Shaping a minibinder for a glycine cleavage system transcriptional repressor

The surface this binder covers includes a helix and the exposed edge of a neighbouring strand, along with a patch from the first half of the target chain. The target is a glycine cleavage system transcriptional repressor from Gammaproteobacteria, possibly just one domain of it. Nothing here is measured: every structure and effect is a computed prediction.

Target sequence: MANFLVVTAMGTDRPGIVNELTKIVTQTNCNIVDSRLAVFGNEFTLILLLSGEWNAITRFEADLSVRSAQLELVTLMKRTSEHKLINYSGQVSVKLDGEDAPGCIGQFTEYLASRSIDLSSFRTKAKSGYQQIEMLINITDEADYADLQEHFEQLAEQLKLSIRFEHLEQH

Starting binder: NKISSRFEKELLADRIEELEEIARRLHGEERRELIQQLMSLVDQIIAIARANGEDVELYFDFSN

The predicted pose of the binder on its target:
Amino acid sequence: MANFLVVTAMGTDRPGIVNELTKIVTQTNCNIVDSRLAVFGNEFTLILLLSGEWNAITRFEADLSVRSAQLELVTLMKRTSEHKLINYSGQVSVKLDGEDAPGCIGQFTEYLASRSIDLSSFRTKAKSGYQQIEMLINITDEADYADLQEHFEQLAEQLKLSIRFEHLEQH
Amino acid sequence: NKISSRFEKELLADRIEELEEIARRLHGEERRELIQQLMSLVDQIIAIARANGEDVELYFDFSN
């Protein structure tokens, strides 16, 4: 049975750093399912989705922990599973605007997490003390939409934000 | 100190791009937890940018 591991590694970009990381993958007999590499200024970021047998993934986790200290990397590793298709009944577009308030975004997304509601995309634009937020939210049950709408309206009122909803049907 | 604040913002921005890609490949509670962590970082970036009189525009696509 295949096991999956998401790996993020960050640090100062330098020659051979990606090769050092991929050597660990090879030496532990893991496979790279997908990868992303970015360099911004002097910083390097590598994201890997790995697959392998349980013991291979376990060895990779152990070896990377030791090697990240030696390579001066910040790493995050999370066991995960193969992607599952979820049949969403539709999407809701939520648009917020008003004065920029610290921590307001987290309050909306905390509700989504507490109800196991999936966030499909997120956009924010903050200028001159004003903030505009757009969320695209996947829904599986119309009762969840009604509860979502009621809660978000209450929260927006408390935060003095204008809120608009658009229900986007799928099929 | 503006210089220190700028480095913090750049590091947070790099972290955010990394977390977006990971979230796209996760499902269920692991995905939601990572997205929540990401949104906390976004709130921090907005706070730093406001303190420096800077604008912010961020977009994330978590669809897969």

The 64-residue binder meets the target with two helices and a strand. Each round mutates the baseline, the best design so far. Mutated residues always belong to the binder, and their partners to the target. Because mutations come in groups, explanations are inferences.

Round 1. What happens with Glu29Ser and Glu30Ala, at the start of the second helix? Glu29 has no steady partner, while Glu30 touches target Lys78 and hydrogen-bonds to Thr80.

Prediction: Predicted binding is greatly improved, and both mutations enter the baseline. The binder shifts: Ser29 hydrogen-bonds to the backbone of target Ser35, and Ala30 packs against Ser35, Arg36 and Leu37. Small side chains probably let the helix approach this strand, outweighing a lost salt bridge to target Arg36.

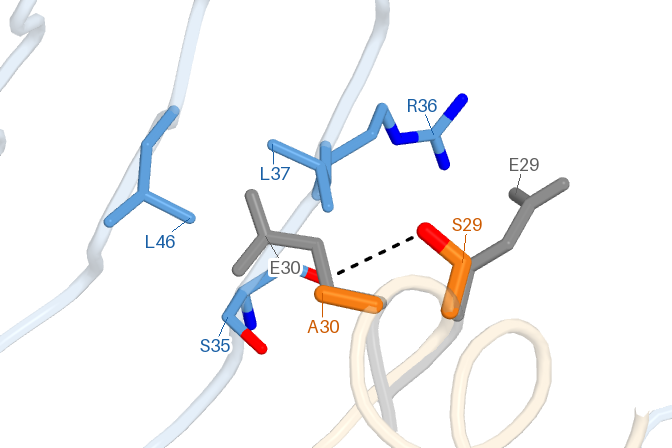
Glu29Ser and Glu30Ala near target Ser35, Arg36 and Leu37, with old side chains gray, new ones orange and target residues blue. Each close-up shows one of several predicted models, with close polar atoms joined by dashes; the text goes by what most predictions agree on, which may be fewer bonds.

Round 2. How do Ala30Lys and Asp43Leu fare? Ala30 rests on target Ser35 to Leu37. Asp43, further along the helix, touches Gly103 and Ile105 and hydrogen-bonds to the Gly106 backbone.

Prediction: Predicted binding is sharply reduced, so the baseline stays. The binder moves, Lys30 finds no steady partner, and Leu43 packs without the hydrogen bond. Lysine may be too long, and leucine cannot accept bonds from the backbone amides exposed where the target helix begins.

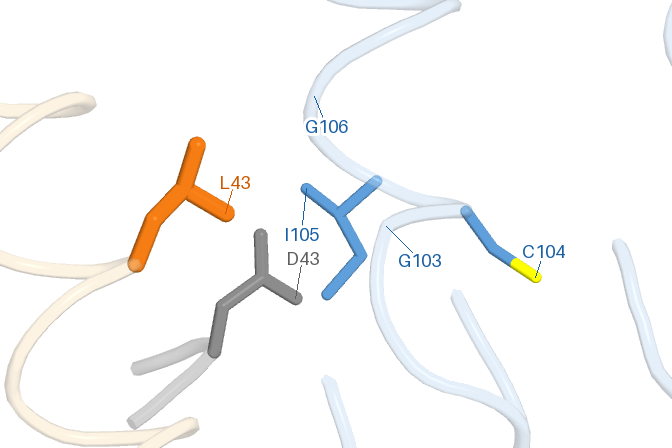
Asp43Leu beside target Gly103, Ile105 and Gly106.

Round 3. What follows from Ser29Ala, Arg31Leu and Glu54Arg? Ser29 bonds to target Ser35. Helical Arg31 forms a salt bridge with Asp118 and a hydrogen bond to the Leu119 backbone, while loop residue Glu54 grazes Ala126.

Prediction: With predicted binding greatly reduced, the baseline holds. The model cannot place this variant reliably. Removing both a hydroxyl and a charged anchor is a plausible cause.

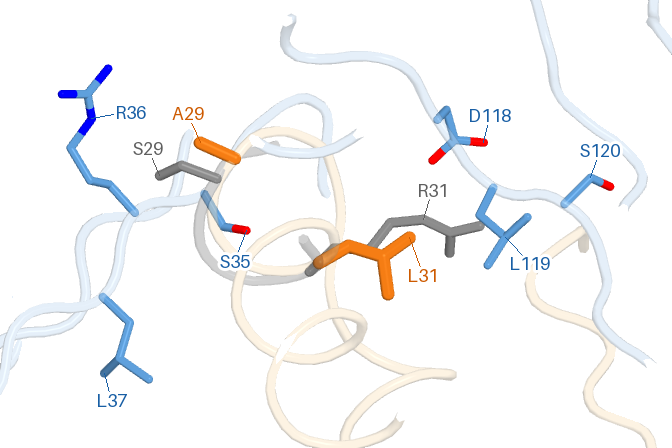
Ser29Ala and Arg31Leu with target Ser35, Asp118 and Leu119.

Round 4. What about Arg31His and Phe62Tyr? Arg31 pairs with target Asp118. Phe62, just past the binder's strand, lies against Leu119 and shares a backbone bond with Ser120.

Prediction: Predicted binding is much reduced, and neither is kept. No dependable binding mode emerges. Histidine lacks arginine's reach and reliable charge, and tyrosine's hydroxyl may suit the leucine contact poorly.

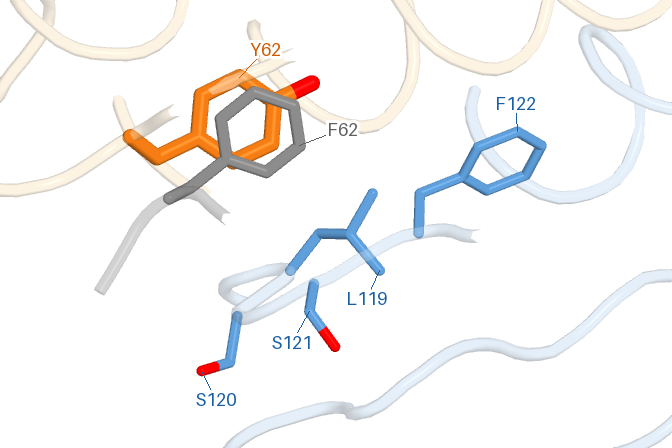
Phe62Tyr next to target Leu119 and Ser120.

Round 5. Where do Arg31Tyr and Glu57Val lead? Arg31 engages target Asp118 and Leu119, and Glu57, on the binder's strand, touches Lys125.

Prediction: The baseline stands, as predicted binding is greatly reduced. Tyr31 keeps the Leu119 hydrogen bond and Val57 still touches Lys125, but both positions lose a charge complementary to their partner. Binder Arg32 takes up the Asp118 salt bridge, apparently without compensating.

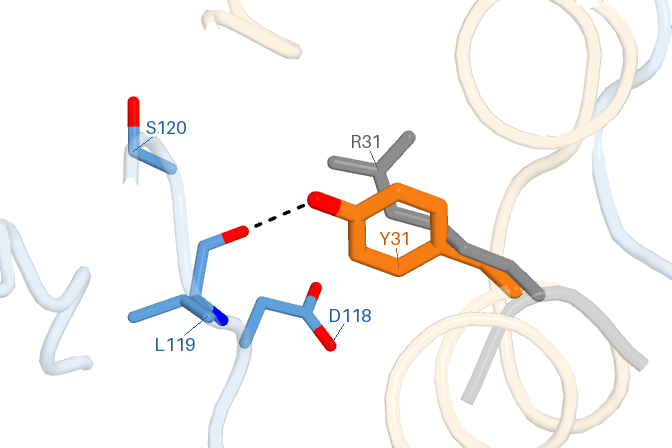
Arg31Tyr facing target Asp118 and Leu119.

Round 6. How does the strand respond to Glu57Lys and Leu58Ser? Glu57 touches target Lys125, while Leu58 packs on Thr124 and pairs with its backbone.

Prediction: Predicted binding is heavily reduced, and both are dropped. The binder's placement becomes uncertain. Lysine probably repels target Arg123 and Lys125, and serine offers little packing surface.

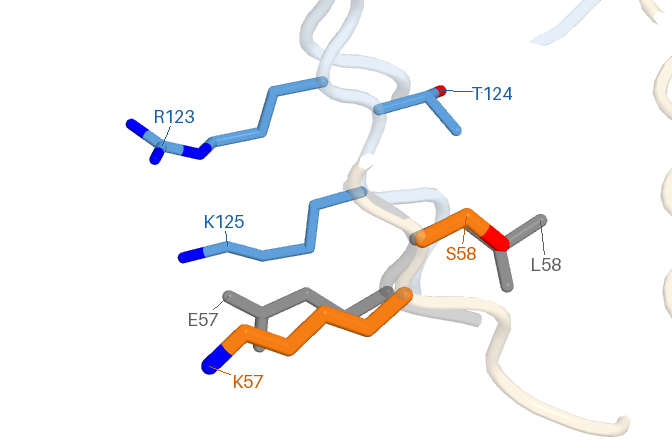
Glu57Lys and Leu58Ser along target Arg123, Thr124 and Lys125.

Round 7. What do Gln36Leu and Glu57Asp do? Gln36, midway along the second helix, packs against and hydrogen-bonds to target Thr109 and Glu110. Glu57 touches Lys125.

Prediction: Predicted binding is improved, and this becomes the baseline. Leu36 gives up the hydrogen bonds but extends its packing to target Ala113, while Asp57 adds a salt bridge to Arg123. Nonpolar burial, charge pairing or both may account for the gain.

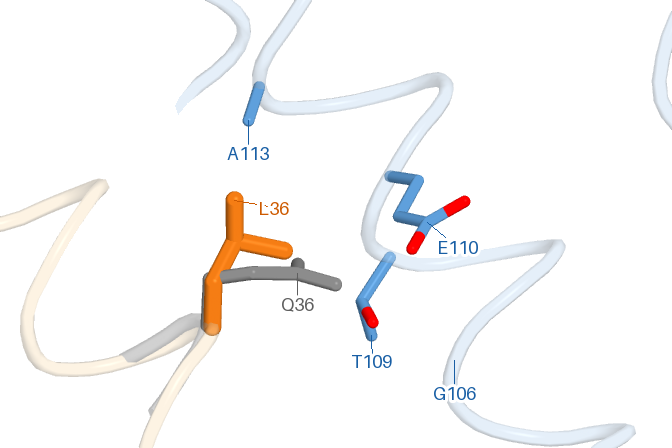
Gln36Leu against target Thr109, Glu110 and Ala113.

Round 8. What comes of His27Met, Arg31Tyr and Ile46Arg? His27, between the helices, packs on target Ile32 and Val33 and hydrogen-bonds to Ile32 and Ser35. Arg31 pairs with Asp118, and helical Ile46 only brushes Asp100, Ile105 and their neighbours.

Prediction: Predicted binding is greatly reduced, leaving the baseline in place. Arg46 gains a salt bridge to target Asp100 and hydrogen bonds to Thr124 and Gln131. However, the binder shifts, Met27 moves to target His83, and Tyr31 has no salt bridge. The lost anchors seem to matter more than the new ones.

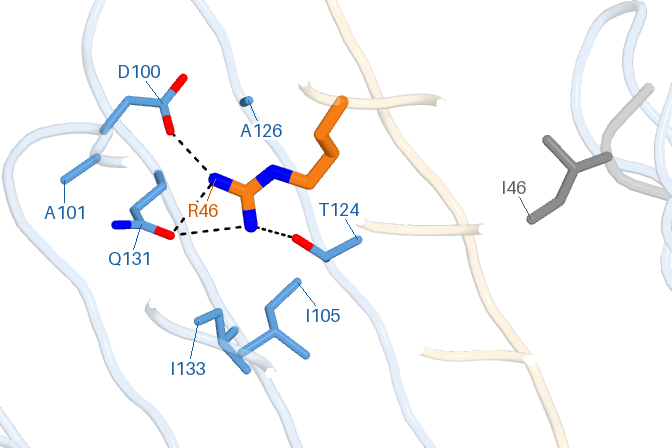
Ile46Arg among target Asp100, Ile105, Thr124 and Gln131.

Round 9. How do Ile35Tyr, Tyr59Gln and Phe60Met turn out? Helical Ile35 grazes target Leu119. On the strand, Tyr59 covers Ser121 and Arg123, and Phe60 packs and backbone-pairs with Phe122.

Prediction: All are discarded, with predicted binding sharply reduced. Tyr35 packs on target Leu119 and bonds to the Ile117 backbone, Gln59 loses Ser121, and Met60 keeps Phe122. These contacts hardly explain so large a drop, though flexible chains may pack less well than rings.

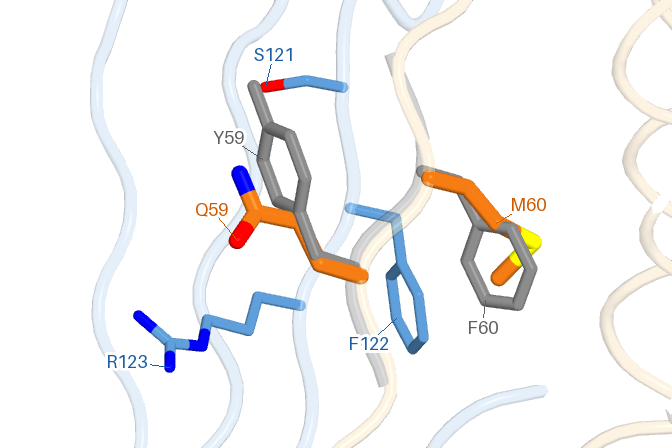
Tyr59Gln and Phe60Met beside target Ser121, Phe122 and Arg123.

Round 10. What is the effect of Arg31Ile, Met39Phe and Ser63Ala? Arg31 pairs with target Asp118, helical Met39 nestles among Ile105, Thr109 and Phe122, and Ser63, near the chain's end, backbone-bonds to Ser120.

Prediction: Predicted binding is greatly reduced, and the baseline remains. No trustworthy arrangement is found. Isoleucine cannot form the salt bridge, and a rigid ring may crowd the space methionine fills.

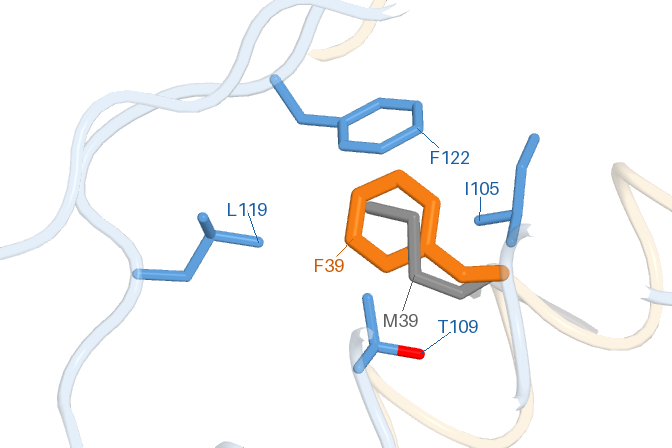
Met39Phe amid target Ile105, Thr109 and Phe122.

Round 11. What happens with Leu26Ser, Arg31Ile and Tyr59Asp? Loop residue Leu26 lightly touches target Thr22, Ile32, Ser35 and Leu48. Arg31 holds Asp118, and Tyr59 covers Ser121 and Arg123.

Prediction: Again predicted binding is much reduced, and nothing is kept. The model settles on no clear position. Losing Arg31 is a recurring suspect, although it is never mutated alone.

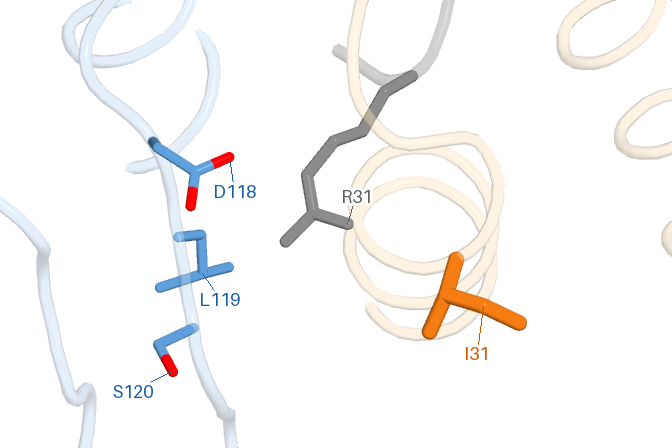
Arg31Ile opposite target Asp118 and Leu119.

Round 12. How do Arg32Trp and Phe62Leu compare with the baseline? Helical Arg32 touches target Ala113 and Ser116, and Phe62 touches Leu119 and Ser120.

Prediction: Predicted binding is reduced, so both are set aside. Trp32 spreads across target Thr109, Leu112, Ala113, Ile117 and Leu119, while Leu62 packs only on Leu119. Binder Arg25 loses its bonds to target Asn19 and Thr22, suggesting that local gains cost fit elsewhere.

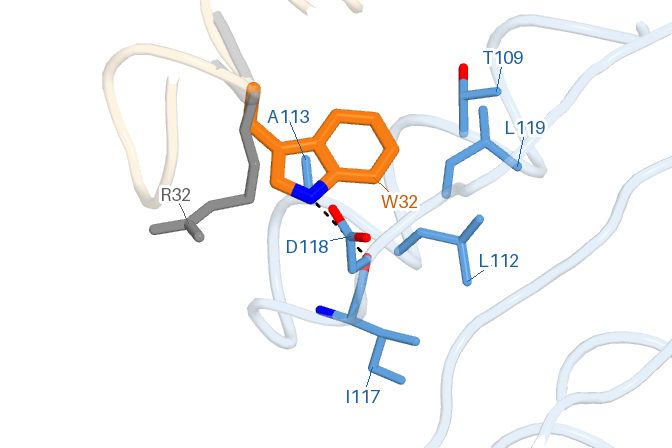
Arg32Trp near target Thr109, Leu112, Ala113, Ile117 and Leu119.

Round 13. What about Arg25Tyr and Ser29Glu? Arg25, in the first helix, hydrogen-bonds to target Asn19 and Thr22, and Ser29 bonds to Ser35.

Prediction: Predicted binding is greatly reduced, and the baseline is retained. Tyr25 lies on target Arg36 instead, Glu29 has no steady partner, and binder His27 loses bonds to Ile32 and Ser35. Restoring glutamate probably undoes the close approach seen in round 1.

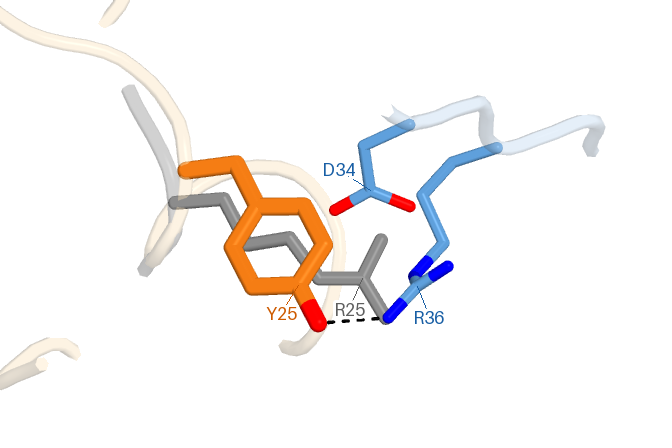
Arg25Tyr near target Asp34 and Arg36.

Round 14. Where do Ala30Tyr, Arg50Lys and Leu58Ala lead? Ala30 sits against target Ser35 to Leu37, helical Arg50 skims Asp100 and Pro102, and Leu58 backbone-pairs with Thr124.

Prediction: None is adopted, since predicted binding is sharply reduced. The docking is unreliable. Tyrosine probably overfills the space at position 30, and trimming Leu58 may loosen the strand.

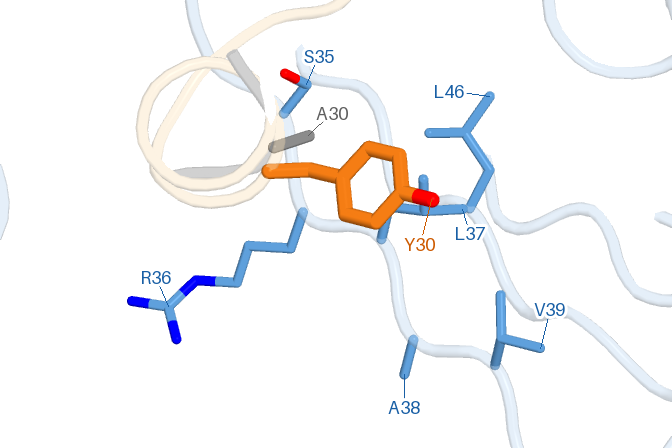
Ala30Tyr against target Ser35, Arg36 and Leu37.

Round 15. What follows from Ile22Thr, His27Arg and Asp43Glu? Ile22, in the first helix, grazes target Val18. His27 contacts Ile32, Val33 and Ser35, and Asp43 bonds to the backbone of Ile105 and Gly106.

Prediction: Predicted binding is improved, and all three join the baseline. Thr22 packs on target Val18 and Asn19 and hydrogen-bonds to Asn19. Arg27 keeps histidine's contacts except the Ile32 hydrogen bond, and Glu43 preserves aspartate's. Threonine's new polar contact is a plausible contributor, though it is not isolated.

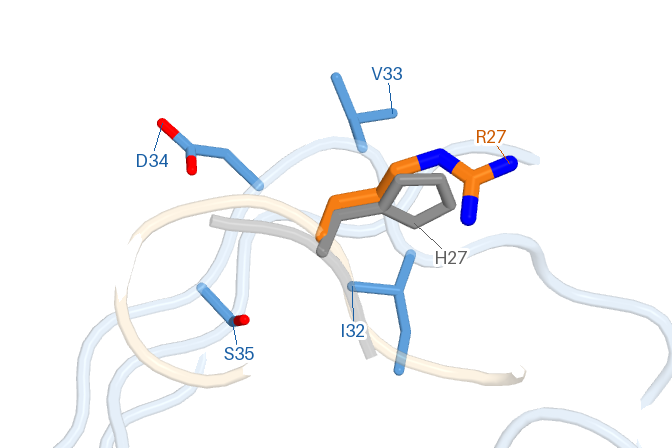
His27Arg along target Ile32, Val33 and Ser35.

Round 16. How do Arg27Ser, Val56Ala and Asp61His fare? Arg27 packs on target Ile32 and Val33 and bonds to Ser35. On the strand, Val56 backbone-pairs with Ala126, and Asp61 barely reaches Ser120 and Ser121.

Prediction: Predicted binding is reduced, and the baseline stays. Ser27 adds hydrogen bonds to the target backbone from Ile32 to Asp34 but loses the packing, while Ala56 and His61 contact much as before. The packing may be worth more than those bonds.

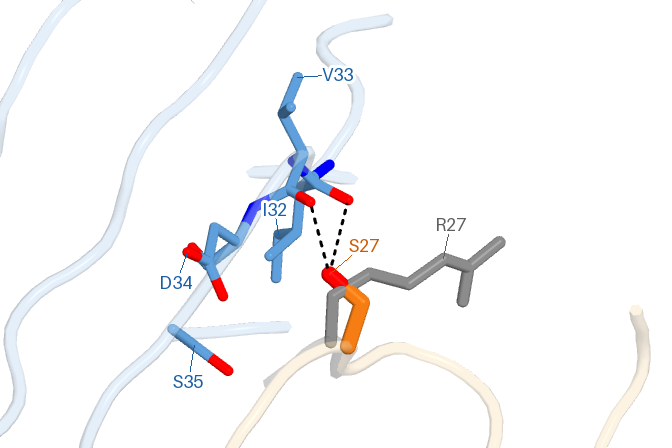
Arg27Ser beside target Ile32, Val33, Asp34 and Ser35.

The best design comes from round 15, with predicted binding greatly improved over the start. It carries Ile22Thr, His27Arg, Glu29Ser, Glu30Ala, Gln36Leu, Asp43Glu and Glu57Asp.

Final binder: NKISSRFEKELLADRIEELEETARRLRGSARRELILQLMSLVEQIIAIARANGEDVDLYFDFSN

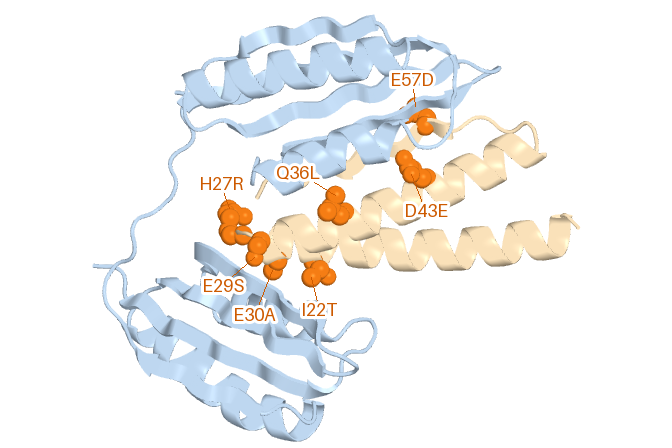
The final complex, with the target pale blue, the binder pale orange and mutated side chains as orange spheres.

The predictions favor a binder whose strand pairs with target Ser120 to Ala126, with rings at binder positions 59, 60 and 62, leucine at 58 and aspartate at 57 facing target Arg123 and Lys125. Along the second helix, they favor Arg31 for target Asp118, Leu36 and Met39 for packing around Thr109, and an acid at 43 for the exposed backbone of Ile105 and Gly106. Near target Ser35, they favor small Ser29 and Ala30, with enough side chain at 27 to cover Ile32 and Val33. Binder Thr22 and Arg25 supply hydrogen bonds to target Asn19.

With the caution that every mutation is tested in company, the predictions argue against bulk at 29 or 30, replacing Arg31, removing the acid at 43 or 57, shrinking the strand's packing residues, and adding contacts that dislodge existing ones.